The target is the ferritin-like metal-binding protein YciE from Halomonas.

Target sequence: MHTIPTTGTPRLLPEELLGLARDHERDELERYRGLAFRFLAFSSATSRLMATLGIECETRLSGLARAARRLGLEAPHIEADTRLTARAVSPPGLIDSLMMARDALSQAMADAAVSRQFYVRLGEFGAASSLGHEFEAIARQKRAELAILSEHCLDRGTASGERRRA

Starting binder sequence: MTKKQREAKAFREDVLFRFKRALVFISGAFEELARMIKENRASGAPGAKARLKLALKARKNLREIKPDTHADHKGNMKEVRKAEREA

Folding the sequences together gives this model.
């Protein structure tokens, strides 16, 4: 195993940081679009929330593209077409039970928490530049989105404490 | 109404507007539902009728999403942005 130098971080270039953020947000966008589809029959309210969180990913992708342009970086492949493709929809299909809904929401909350931590890390790597502040702002957005997602799940009675009706 | 309450209202309005636009622009959702309906209507497999009923319900719900007021979507978006400022 190699010893990492004291400064440790390979000199992560701004384009490398922006590329990591772009790829991550694309993955997040596809996840939320898939969830919006999967909840269409089970809960329109949850479907709308998932779509909203996906649209926030689109907004962040546009912001990252603008940041790349401000830094004089290549723009042609930074902003992808943000329209949802059918191939991005999750293969498990439509949610048809409370158990499926709970599992999907639990996974979504776990993934949102990972996404927040991802941007905390990017903020640390970009601390000496304006990208650090950009990523810190995104991390705060992700924390807020996780809180809203968690509150929504509790309000809809998807917690394990859902009282039985049998 | 407090500043928090106004921002939450604007966020909800923005959410609804963007959600409806996203669903209108998700052409693959109708195509995927059509495929699911066709496959399960033709299938004799166990559970095909239940999956067909579910897909038809999803299509109905997607069709019934009408443009509501722009206001509900912005309320939800402002609530997210407000929460990020306070975090």

All structures described here are predicted, and every effect on binding is computed from them rather than measured.

The first trial introduces I65→F + E84→D into the binder, and predicted affinity rises. On helix 2, I65 has no stable partner, whereas the larger phenylalanine reaches target S47 and R48. The shorter D84 gives up steady contact with target R140, while on helix 1 the F25 backbone gains a hydrogen bond to target R33. The new aromatic contact plausibly explains the gain, although neither mutation is tested alone. This variant becomes the parent sequence, the design on which further mutations are made.

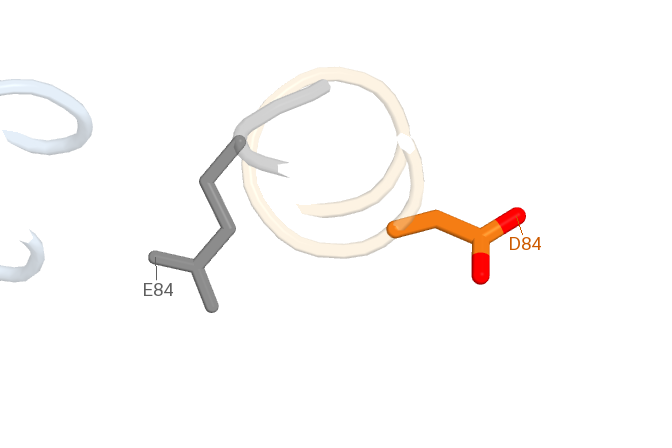
E84→D, with the old binder overlaid on the new pose, the old side chain gray and the new orange; target residues, otherwise blue, are too distant to appear. Here and below, any dashes link polar atoms that lie close in one sampled model; the discussion ignores those that don't recur across predictions.

With F25→Y + L62→Y, predicted binding is greatly reduced. Binder position 62 still meets target L40, but the pose shifts, and Y25 loses the contacts F25 makes with target R33, I55 and E58, including the backbone hydrogen bond. The added hydroxyl may be hard to accommodate, though the bulk of Y62 could also contribute.

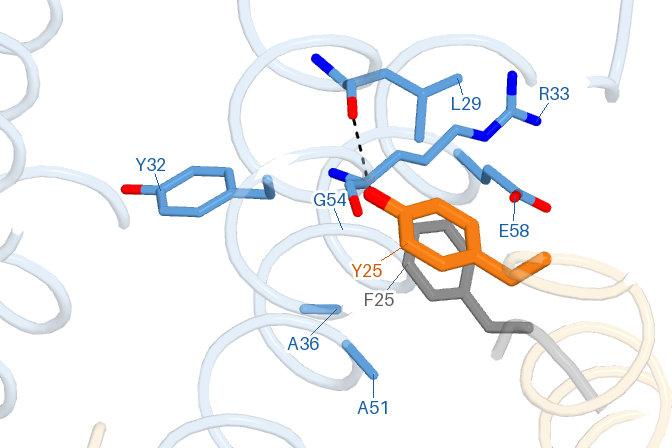
F25→Y among target L29, R33, A51, G54 and E58.

The single mutation L54→Q, on helix 2, is favored by the calculation. Leucine lies against target A41, L94 and D96, while glutamine keeps only D96. A polar amide may be a better neighbor for that carboxylate, and binder K57 also gains a hydrogen bond to the backbone of target A41. Q54 is carried forward.

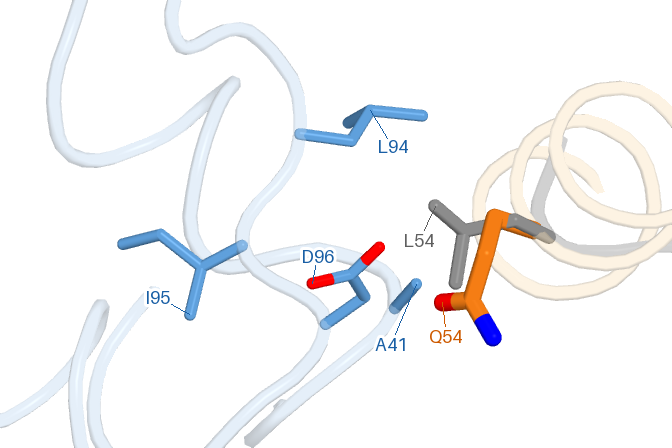
L54→Q beside target A41, L94, I95 and D96.

Trial 4 combines R21→M + I26→F + D84→E, and predicted affinity falls. Methionine touches target A51 and I55 but cannot reproduce the arginine's hydrogen bond to target T59. F26 exchanges target F37 for L40 and A51, and in the shifted pose binder F65 loses target S47 and A51, suggesting that the two rings compete for space. A new salt bridge from E84 to target R143 does not rescue the combination.

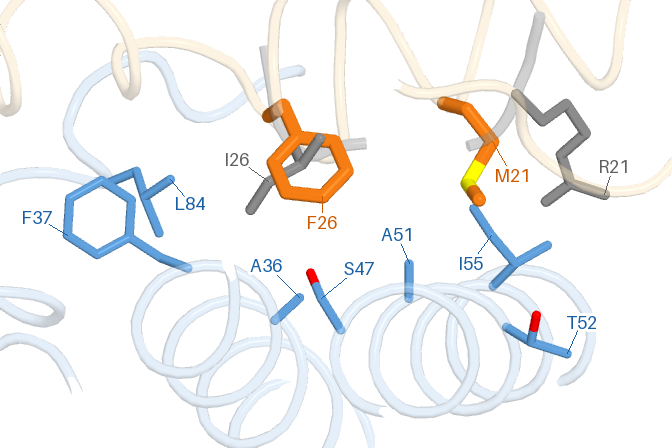
I26→F and R21→M near target A36, F37, A51 and I55.

When R21→I is made alone, predicted affinity drops steeply. Like methionine, isoleucine meets target A51 and I55 and forfeits the bond to T59. The binder moves, and its F25 loses target L29, Y32 and the hydrogen bond to R33. A branched, nonpolar side chain here appears to seat helix 1 less favorably.

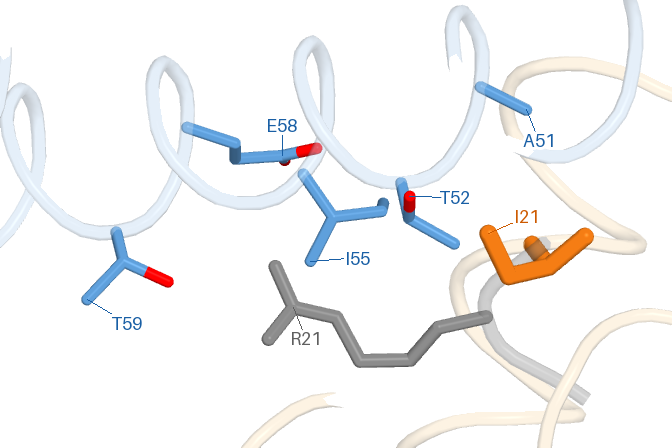
R21→I with target A51, I55, E58 and T59.

The calculation strongly disfavors A58→E + N61→V + H73→Y. In the parent sequence, A58 nestles among target L40, A41 and L94, and N61 hydrogen-bonds to target S44 and the L40 backbone. Neither replacement holds a stable contact in the altered pose, and binder position 73 has none before or after. A charge in a tight nonpolar site and the removal of a hydrogen-bonding amide are both likely causes.

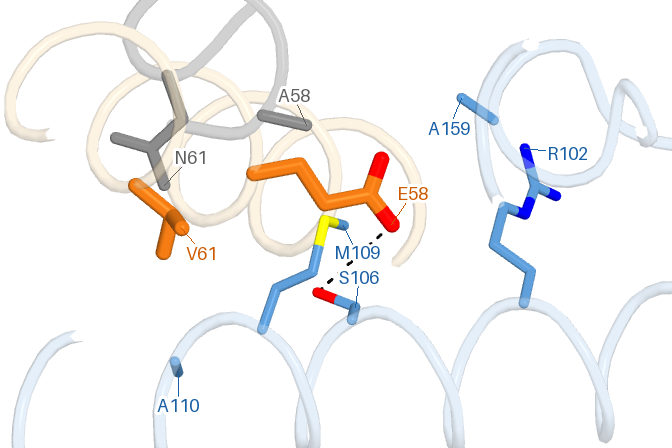
A58→E and N61→V, with the old binder overlaid on the new pose, near target R102, S106, M109, A110 and A159.

Trial 7 makes R21→G + E32→L on helix 1, and predicted binding is improved. Glycine only grazes target R33, I55 and E58, and the binder resettles with F17 against target E58, T59 and S62. L32 keeps the glutamate's contacts with target F37 and V89, nonpolar partners that should suit it better, but loses target L84. Binder F25 sheds the same contacts as with R21→I, so their loss alone cannot explain that earlier result. Both mutations enter the parent sequence, their separate contributions unresolved.

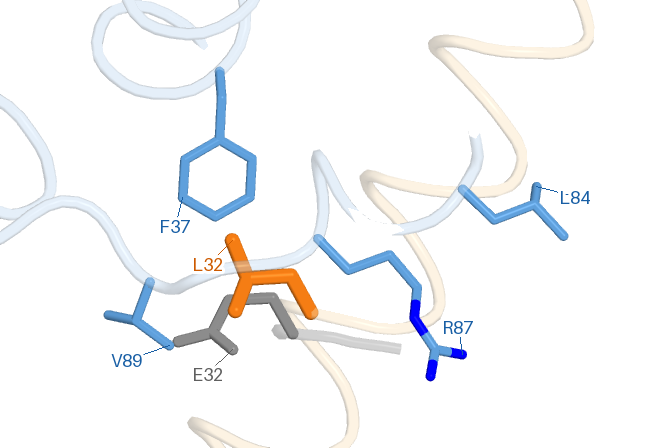
E32→L beside target F37, L84, R87 and V89.

After A71→K + A83→L + D84→E, predicted binding is essentially unchanged. None of these helix 2 positions engages the target steadily with either side chain, and an added contact between binder L32 and target L84 brings no evident benefit. The parent sequence is retained.

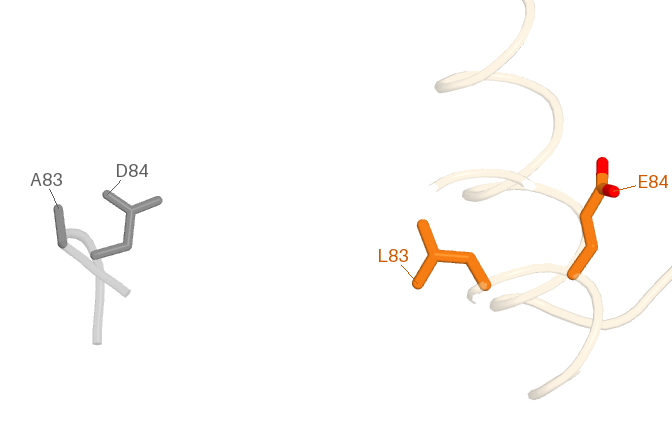
A83→L and D84→E, with the old binder overlaid on the new pose and no target residue near enough to draw.

For F17→L + A45→E + K66→E, predicted affinity rises. L17 only brushes target E58, T59 and S62, which phenylalanine contacts more fully, and loop position 45 still has no stable partner. E66 loses the lysine's marginal contact with target R48. Relief of repulsion between those two positive charges is possible, but the contacts offer no clear explanation. All three mutations are kept.

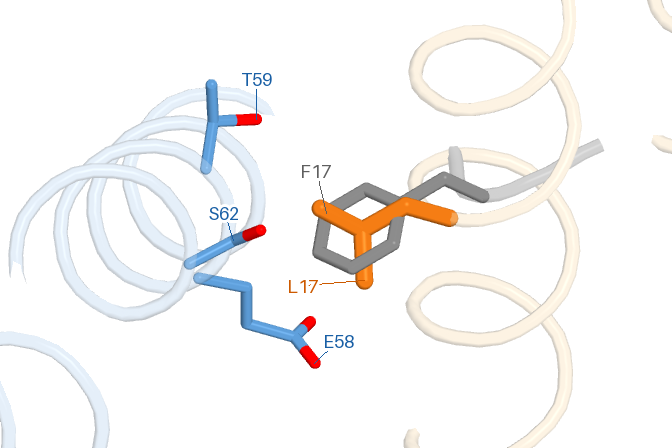
F17→L facing target E58, T59 and S62.

Trial 10 tests L17→Y + R18→T, which reduces predicted binding. Tyrosine rests on target E58, L61 and S62, while threonine keeps target I55 but loses the arginine's salt bridge to target E56. As the pose shifts, binder E13 pairs with target R66, but binder D68 loses its salt bridge to target R48 and F25 leaves target A51. The new interactions apparently do not repay these losses.

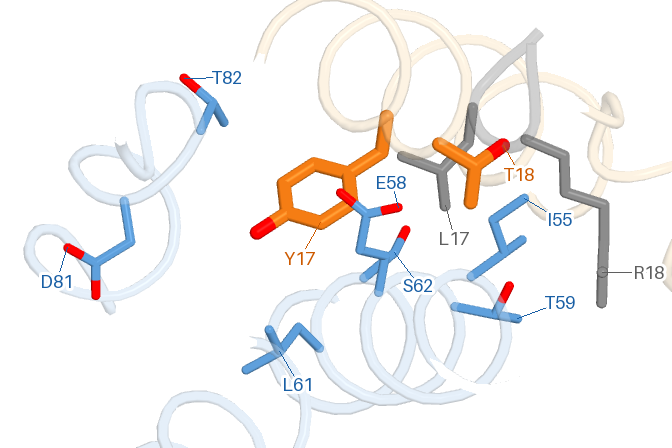
L17→Y and R18→T near target I55, E58, L61 and S62.

F65→W leaves predicted affinity about where it was. The indole retains the phenylalanine's contacts with target R48 and A51 and extends to L40 and S47. Phenylalanine seems already to supply what this site rewards, and it stays in the parent sequence.

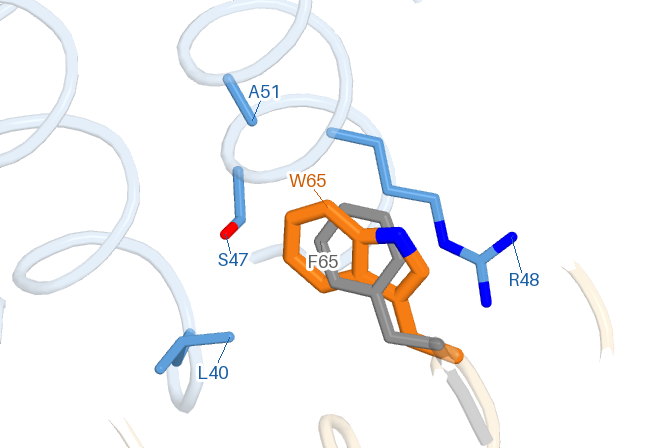
F65→W against target L40, S47, R48 and A51.

G21→W produces a large fall in predicted affinity. Where glycine scarcely reaches the target, tryptophan spreads across target L29, R33, A51, G54, I55 and E58. However, binder F25 loses target A51, and the bridge from binder D68 to target R48 breaks. The bulky ring probably makes its own contacts at the expense of more useful ones.

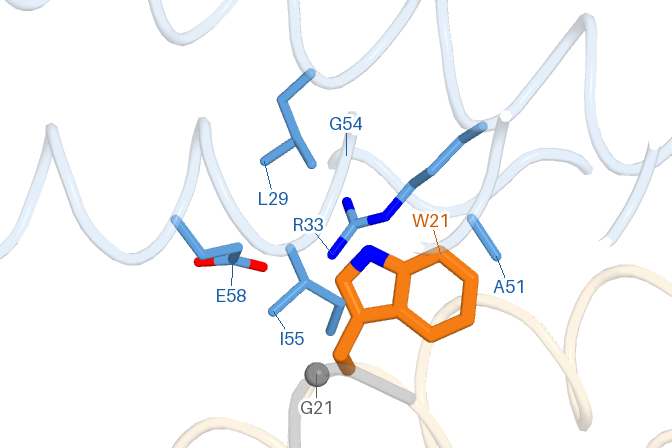
G21→W among target L29, R33, A51, G54, I55 and E58.

Trial 13, R18→M + R35→D + E64→S, is strongly disfavored by the calculation. The variant cannot be placed reliably on the target, so its contacts are unknown. In the parent sequence, R35 and E64 only skim target A86 and R48, respectively, whereas R18 forms a salt bridge with target E56. Loss of that bridge is a reasonable but unproven explanation.

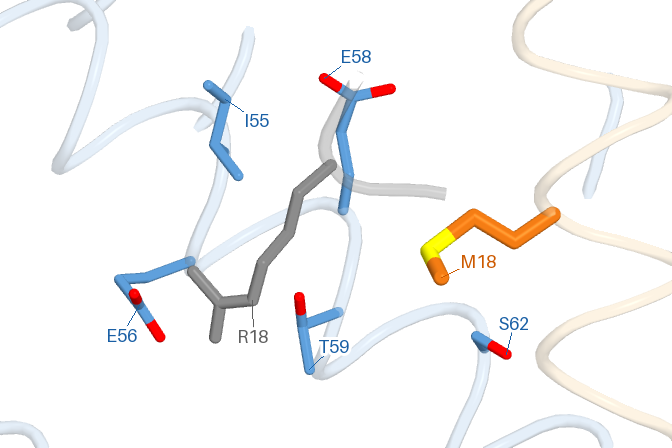
R18→M, with the variant overlaid on the parent's pose, near target I55, E56, E58 and T59.

On introducing L33→Y + Q54→M, predicted binding is sharply reduced. L33 touches only target F37, while tyrosine adds target L40, L94 and a hydrogen bond to the F37 backbone. M54 reaches beyond target D96 to A41 and L94, much like the less favored original leucine. Meanwhile binder A29 loses target F37, A58 loses target L94, and the D68 salt bridge breaks, suggesting that the new side chains crowd a closely fitted patch.

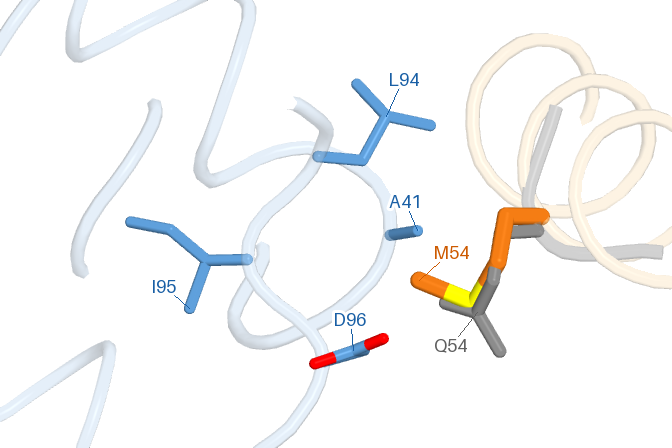
Q54→M beside target A41, L94, I95 and D96.

With L17→R + R18→G, predicted affinity falls substantially. R17 replaces a lightly engaged leucine with a positive charge near target R66, while G18 abandons the bridge to target E56 and hardly reaches I55. The pose shifts, again separating binder F25 from target A51 and breaking the D68 bridge. Repulsion and lost charge pairing may both contribute.

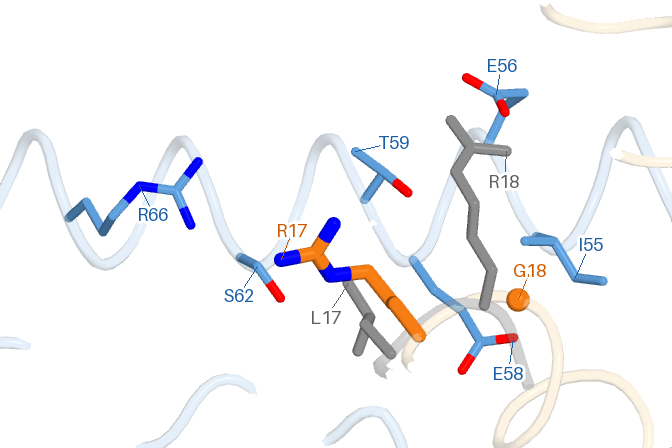
L17→R and R18→G near target I55, E56, S62 and R66.

Trial 16 pairs R18→M + G21→N, and predicted binding is much reduced. Methionine cannot form the salt bridge to target E56 and makes only glancing contact with I55. Asparagine meets target I55 and E58 more fully than glycine does, while binder F25 loses target A51. Either the missing charge or the added bulk could be responsible.

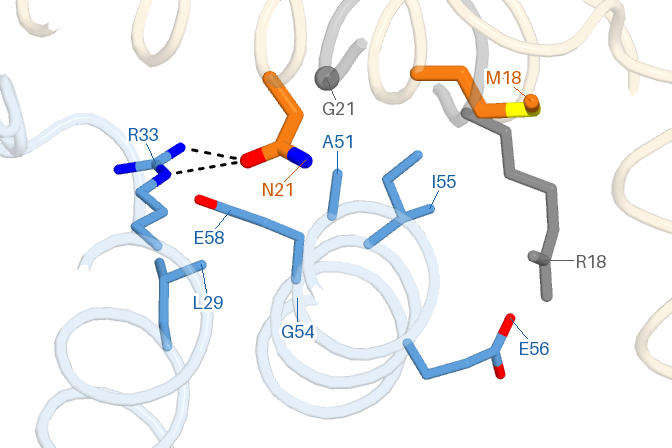
G21→N and R18→M with target R33, A51, I55, E56 and E58.

The best design overall is that of trial 9, with predicted binding far better than that of the starting binder. It carries F17→L + R21→G + E32→L + A45→E + L54→Q + I65→F + K66→E + E84→D.

Final binder sequence: MTKKQREAKAFREDVLLRFKGALVFISGAFELLARMIKENRASGEPGAKARLKQALKARKNLREFEPDTHADHKGNMKEVRKADREA

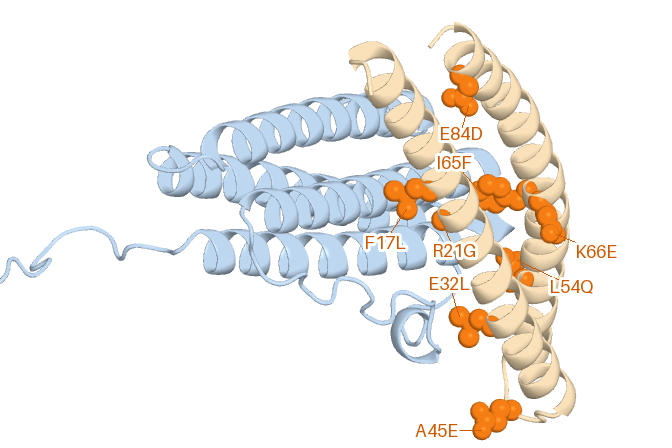
The final complex, with the target pale blue, the binder pale orange and side chains that differ from the start as orange spheres.

Taken together, the predictions favor a binder that closely covers the nonpolar patch formed by target F37, L40, A41 and L94. Helix 1 supplies F25, A29, L32, L33 and M36, and helix 2 supplies the small A58 and L62. Polar residues border this core: binder K57 and N61 hydrogen-bond to the target backbone at A41 and L40, and glutamine is preferred to leucine at binder position 54, beside target D96. An aromatic ring at binder position 65 covers target R48 and A51, with phenylalanine and tryptophan about equal. Salt bridges join binder R18 to target E56 and binder D68 to target R48. Every variant lacking R18 is disfavored, although each also carries other mutations.

The predictions also favor leaving room at binder position 21, where the best design has glycine, and isoleucine and tryptophan are each costly on their own. Evidence from combined mutations argues against tyrosine at binder positions 25, 33 and 62, a charge at position 58, and a positive side chain near target R66. Above all, the calculations disfavor side chains that gain local contacts while disturbing the existing nonpolar fit and salt bridges.